# Side-chain replacements in a minibinder against a cytoplasmic protein

The target is a cytoplasmic protein, or possibly one domain of it.

Target sequence: MQTFLPCPDFKKSLQALDYRRLGKQRVEAYQIIRAIKQGGGWRHHPAVKMWRGHVNALKLYYNLALEEWTSRGYKNRMRRMSIRGRIAYPTWFGNDKFHAAHRSNLLRKDQSYYSRFGWKEPPDLPYKWGQN

Starting binder: SAAEYRRYVFAFIERLLEDGPDERTVEVFERVLRVARDSEDAELRRDSRDYARAIARFIPASELRRFADLQ

Predicted starting complex, target first:
């Protein structure tokens, strides 16, 4: 369970993902939102901790993941989430080292696909969960 | 510690979802079930039931029968 943010922009980050990462992001973002709102065994997961207090931003990321999925011609059975109130972005969002670690992680997962973007990071940087 | 246990379980389930079950999967499932039954930490017992449910989908029915008394 993790979120992929290679860019300091949700839409551009999701547009960069290969189909396997994008397909998983819809489900994983939903699971993180659910763990924030309802608790359960996953509430201690670092992916949940990094988005805690920023559920509206994560709902936006989730809705944009659904939009990118359908724009690529895939069928979508997952419901969009309503966003009510302010969207407060997490403090790690826009940090260059944070996004570089996410680019590095994607390069490690599928170098042949992600080489197209000209990212210069080595594929072995530790994944960053972010802290608020 | 509970934090080390949770980190291990989260990493295991991540690999399980990505790569599918392997020769350790039944052993880890049993360990999680025993924590769900036996831990002195009530929160860890409740959380471990959730973890066991996530792993159980990858356990053959014949192996699930071995653990009926733990569930």

Every structure and binding effect described here is inferred by computation, and none has been measured.

## Step 1: R6H/D50G

Problem: How does the binder respond to R6H/D50G, in its first and third helices?

Solution: It greatly underperforms the starting design in silico. Originally, binder R6 rests against target H44, while binder D50 touches target G41 and hydrogen-bonds to its backbone. The variant cannot be placed reliably on the target, and the effects of the two replacements cannot be separated.

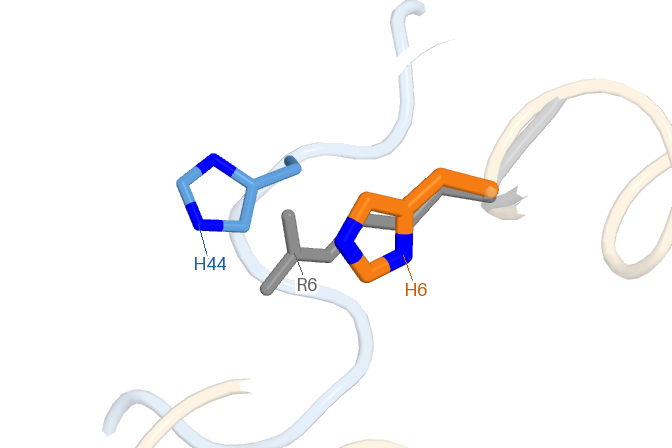
R6H is overlaid on the earlier pose near target H44, with the old side chain gray, the new one orange and the target blue. Dashes in these pictures mark polar contacts in a single prediction; the text follows the consensus of the predictions, so the two can differ.

## Step 2: R6G

Problem: What happens when R6G alone removes that helix 1 side chain?

Solution: The variant underperforms by a wide margin, with no dependable binding position. Glycine has nothing to lay against target H44 and tends to loosen helices, and either could explain the loss.

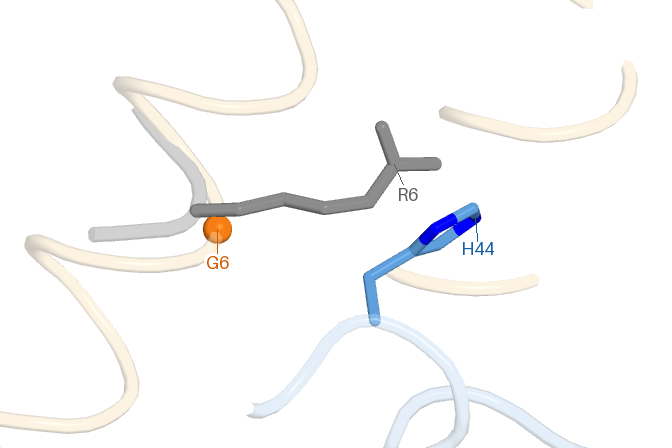
R6G is laid onto the earlier pose beside target H44.

## Step 3: R6N/E14K

Problem: What comes of R6N/E14K, both in helix 1?

Solution: The pair heavily underperforms the running best. Binder E14 hydrogen-bonds to the backbone of target M1 but lies near the similarly charged target E28. Lysine would remove that repulsion, yet no convincing complex emerges. Asparagine may also be too short to replace binder R6 against target H44.

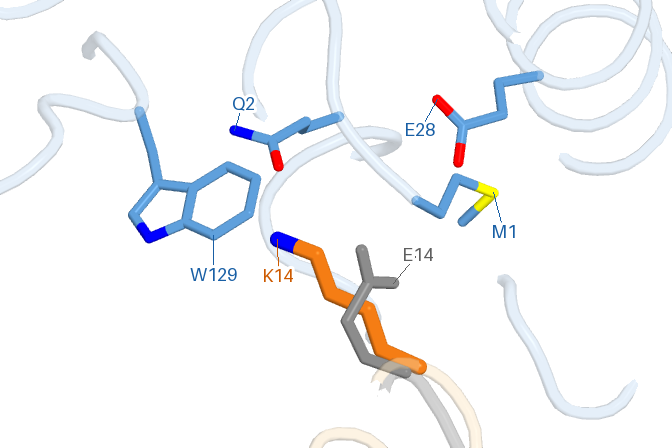
E14K is superimposed on the earlier pose among target M1, Q2, E28 and W129.

## Step 4: Y51F

Problem: Y51F removes one hydroxyl from helix 3. What follows?

Solution: In silico, the design underperforms sharply. Binder Y51 lies against target G41 and hydrogen-bonds to its backbone. Phenylalanine keeps the ring, but the binder's placement becomes uncertain, suggesting that the hydrogen bond helps anchor it.

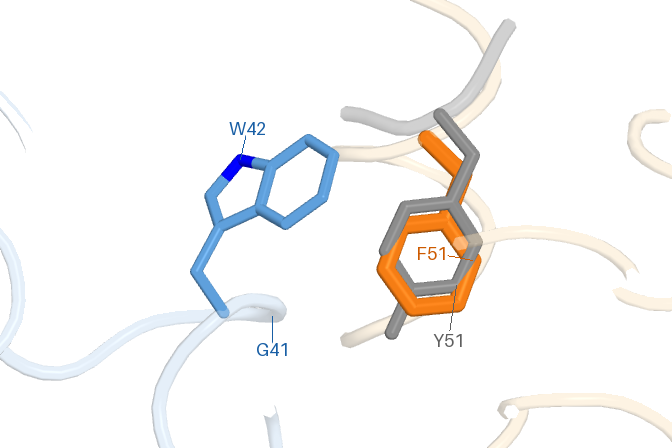
Y51F appears with target G41 and W42.

## Step 5: E18D

Problem: How does E18D, which shortens an acid in helix 1, compare?

Solution: It performs about level with the running best and is not kept. Binder E18 only grazes target K24 and K109, and D18 grazes just K24. The charge survives, and there seems to be little contact to lose at this stage.

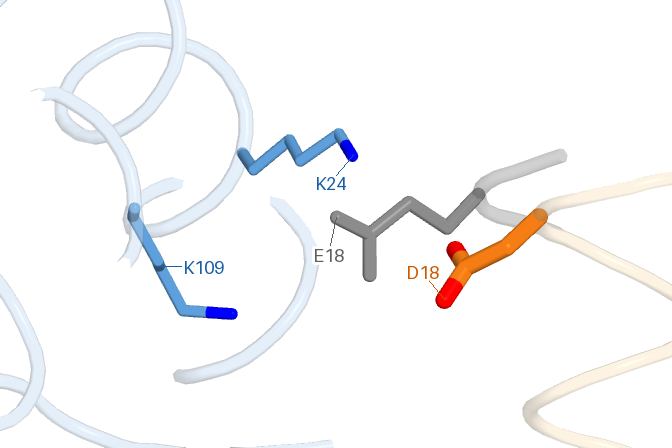
E18D is shown near target K24 and K109.

## Step 6: Y51S

Problem: What if Y51S puts a small hydroxyl-bearing side chain in helix 3?

Solution: Serine underperforms severely, leaving no trustworthy pose. Its hydroxyl probably cannot reach the backbone of target G41. Together with step 4, this suggests that the position needs both a hydroxyl and the ring that holds it out.

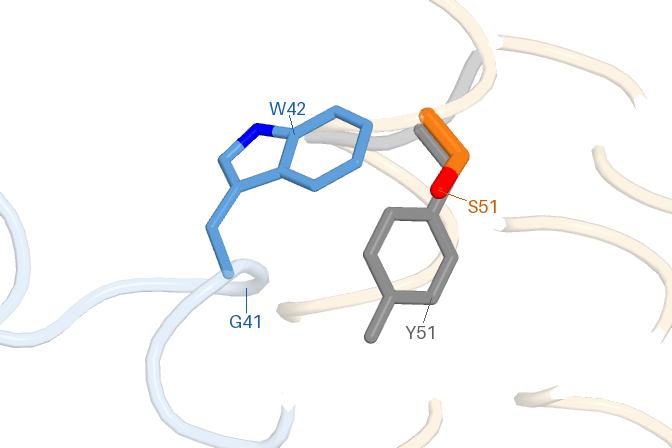
Y51S is overlaid on the earlier pose by target G41 and W42.

## Step 7: F10E

Problem: F10E trades a ring for an acid in helix 1. How does it fare?

Solution: It falls far short of the running best in silico. Binder F10 nestles against target W42, H44 and H45, whereas the variant finds no settled position. A charged, flexible side chain is likely a poor partner for these rings.

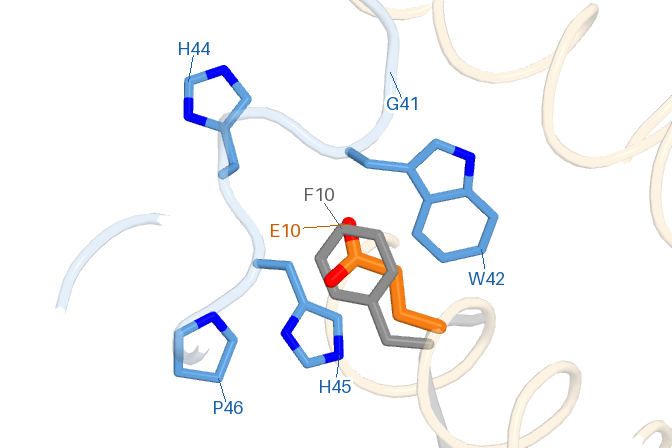
F10E is laid onto the earlier pose near target W42, H44 and H45.

## Step 8: E18H/E43T

Problem: What results when E18H/E43T removes acids from helices 1 and 3?

Solution: The combination greatly underperforms. Binder E43 leans on target R43 and forms a salt bridge with it, while binder E18 brushes target K24 and K109. The variant's pose is unresolved. Losing two acids near positive target residues may be costly, but neither replacement can be blamed alone.

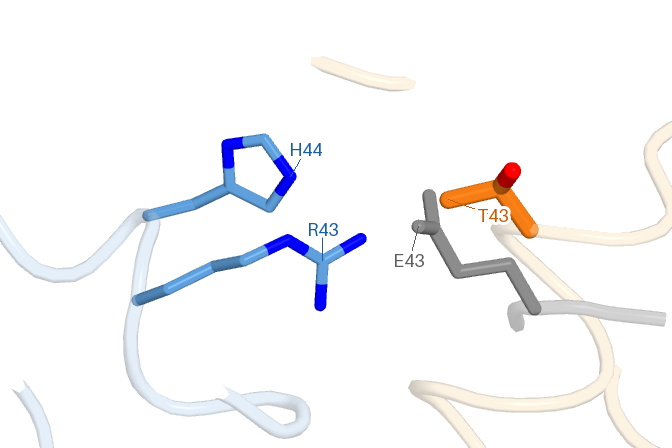
E43T is drawn with target R43 and H44.

## Step 9: R6K

Problem: How does R6K, which keeps the positive charge in helix 1, perform?

Solution: Lysine underperforms, though less drastically than glycine. It yields no reliable pose either, so charge alone seems insufficient. Arginine's flat end group may suit the ring of target H44 better.

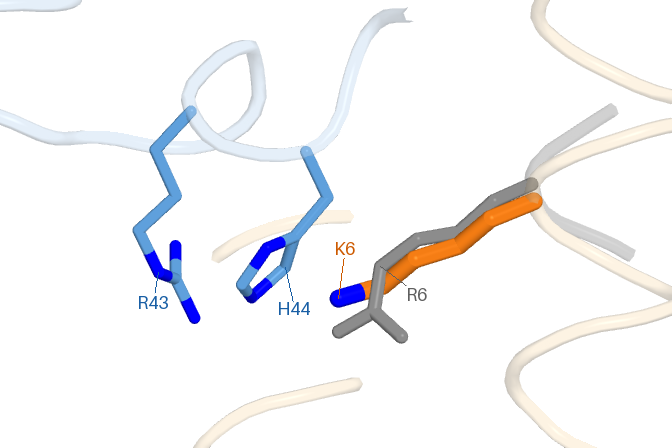
R6K appears beside target R43 and H44.

## Step 10: R6D/D47W

Problem: R6D/D47W reverses a charge in helix 1 and adds a ring to helix 3. What is the effect?

Solution: The design underperforms by a large margin and cannot be positioned with confidence. Aspartate would end the repulsion between binder R6 and target R43, but probably gives up contact with target H44. Tryptophan cannot make the salt bridge from binder D47 to target R43, and may crowd target G41.

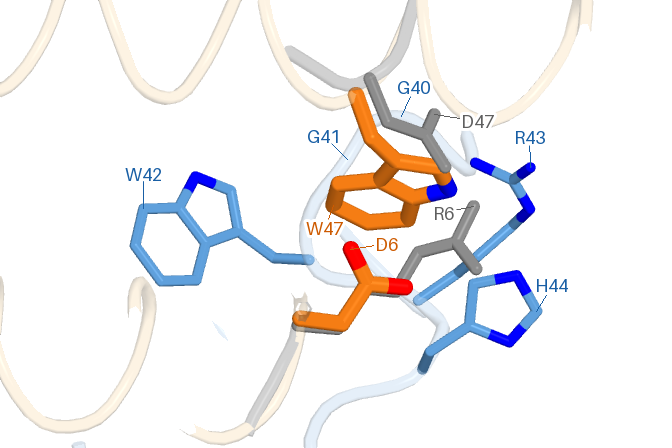
R6D/D47W is superimposed on the earlier pose along target G40 through H44.

## Step 11: D47E

Problem: What does D47E, lengthening that helix 3 acid by one carbon, do?

Solution: It strongly underperforms in silico. Binder D47 fits against target G41 while pairing with target R43, and glutamate gives no clear binding arrangement. Since the charge is unchanged, reach and shape probably matter here.

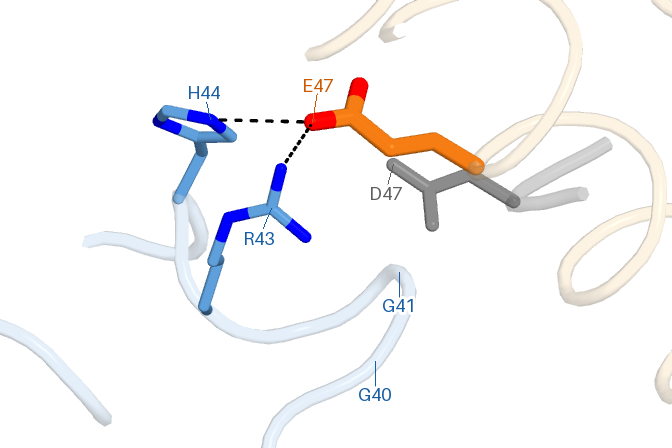
D47E is shown with target G40, G41, R43 and H44.

## Step 12: I13V/E27P

Problem: How does the binder fare with I13V/E27P, in helices 1 and 2?

Solution: It outperforms the starting design in silico and becomes the running best. Binder V13 touches target W42 as I13 does, and binder Y51 gains contact with that tryptophan. Neither E27 nor P27 of the binder steadily contacts the target. The smaller valine may let the helices settle around target W42, but an indirect effect of proline is also possible.

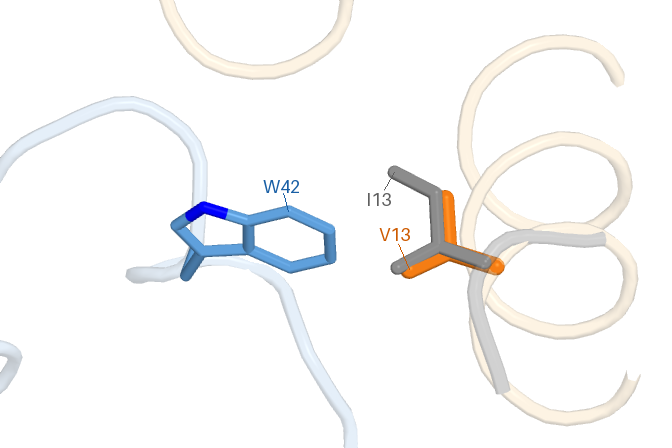
I13V appears next to target W42.

## Step 13: E14D

Problem: E14D shortens another helix 1 acid. What follows?

Solution: The variant outperforms the running best, and the replacement is carried forward. Binder D14 keeps the hydrogen bond to the backbone of target M1, adds one to target H45, and no longer sits close to target E28. Both the added bond and the reduced repulsion plausibly help.

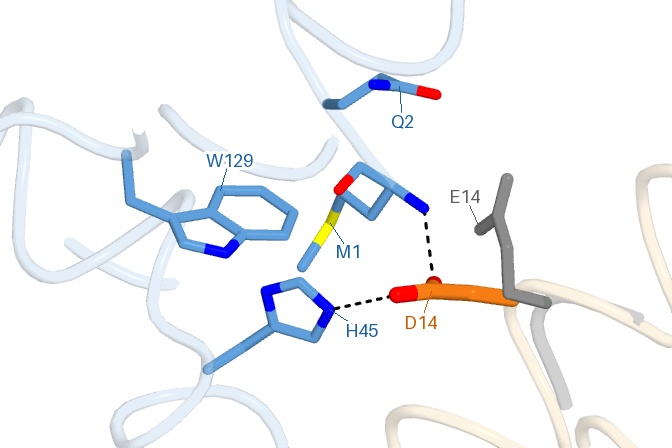
E14D is drawn among target M1, Q2, H45 and W129.

## Step 14: D14R

Problem: What if D14R makes that same position long and positive?

Solution: Arginine underperforms heavily. It loses the hydrogen bonds to target M1 and H45 and merely skims target W129. The salt bridges that binder E18 by now makes with target R21 and K24 also disappear, suggesting that the disturbance spreads along the helix.

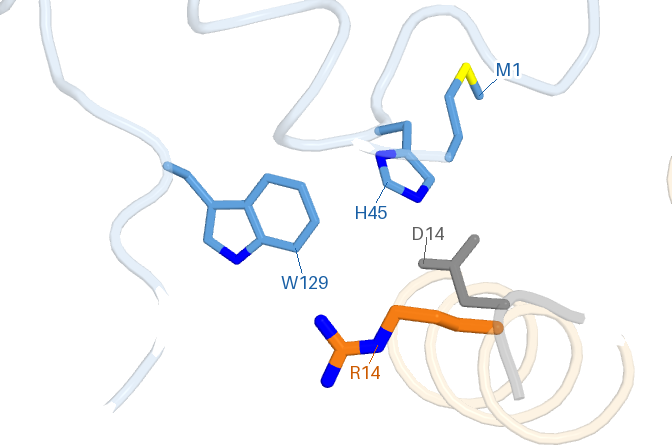
D14R is shown with target M1, H45 and W129.

## Step 15: E43Q

Problem: How does E43Q, which neutralizes an acid in helix 3, compare?

Solution: Performance is essentially unchanged, and the running best keeps E43. Binder Q43 makes no lasting target contact, giving up both the packing and the salt bridge with target R43. These appear dispensable, perhaps because binder D47 also pairs with that arginine.

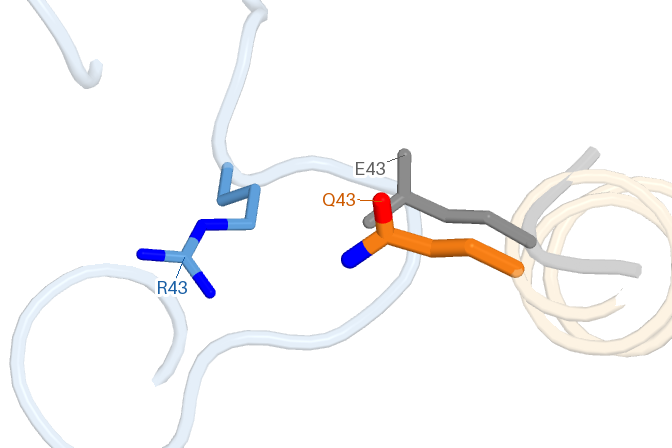
E43Q appears beside target R43.

## Step 16: F10Y

Problem: F10Y adds one hydroxyl to helix 1. What is the effect?

Solution: Tyrosine outperforms phenylalanine in silico and joins the running best. Binder Y10 retains the ring contacts with target W42, H44 and H45 and adds hydrogen bonds to the backbones of target G41 and H44. The gain likely comes from engaging the loop's polar backbone without sacrificing packing.

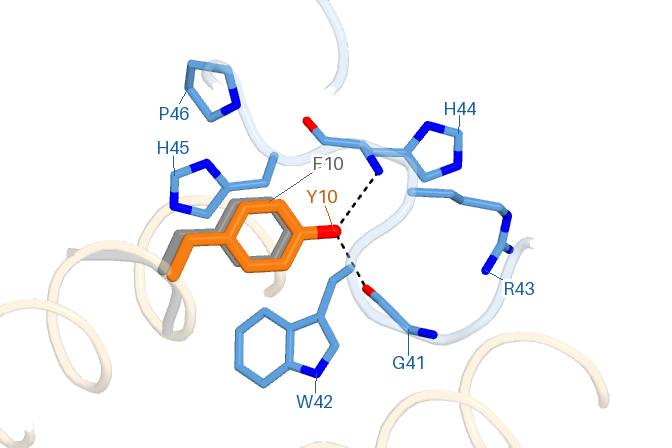
F10Y is drawn with target G41 through P46.

## Step 17: R6N/Y10F

Problem: What comes of R6N/Y10F, both in helix 1?

Solution: The pair greatly underperforms and is discarded. Binder F10 still meets the target's rings but lacks the backbone hydrogen bonds, and binder N6 scarcely reaches target H44. Step 16 shows that the reversion has a cost, and the shorter side chain at position 6 probably adds to it.

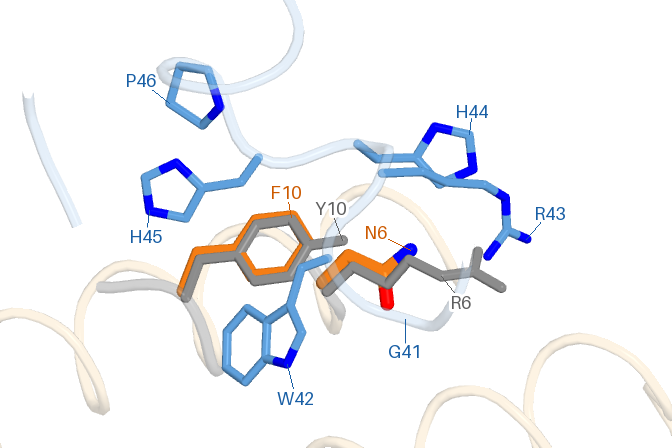
R6N/Y10F is shown along target G41 through P46.

## The design with F10Y/I13V/E14D/E27P

The overall best is the design from step 16. It far outperforms the start in silico, and its interface is predicted with confidence.

Final binder: SAAEYRRYVYAFVDRLLEDGPDERTVPVFERVLRVARDSEDAELRRDSRDYARAIARFIPASELRRFADLQ

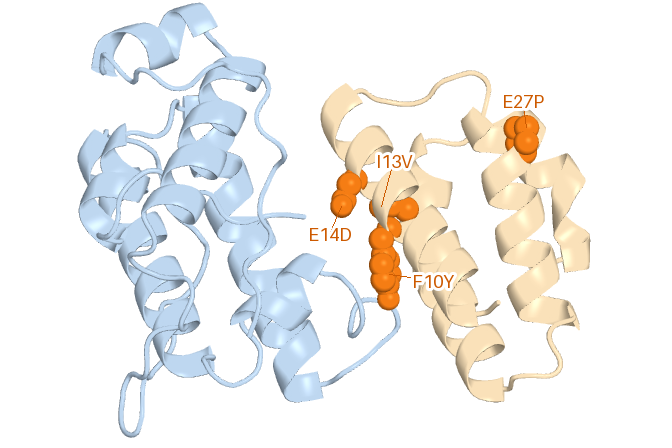
The final complex shows the target in pale blue and the binder in pale orange, with side chains that differ from the start as orange spheres.

What does this target want from a binder? The predictions favor a close fit around the target loop from G41 to H45. Tyrosines at binder positions 10 and 51 combine ring packing with backbone hydrogen bonds. The binder's small, nonpolar V13 and A54 meet target W42, and binder R6 lies against target H44, faring better than lysine or glycine despite the nearby target R43.

They also favor well-placed acids. Binder D14 bonds to target M1 and H45, binder D47 pairs with target R43, and binder D50, never changed alone, holds the backbone of target G41. Binder E18 ends up bridging to target R21, K24 and K109, whereas the charge on binder E43 seems optional.

For predicted binding, avoid replacing binder R6, stripping the hydroxyl or ring from position 10 or 51, lengthening the aspartates at 14 and 47, or putting a long, positive side chain at 14.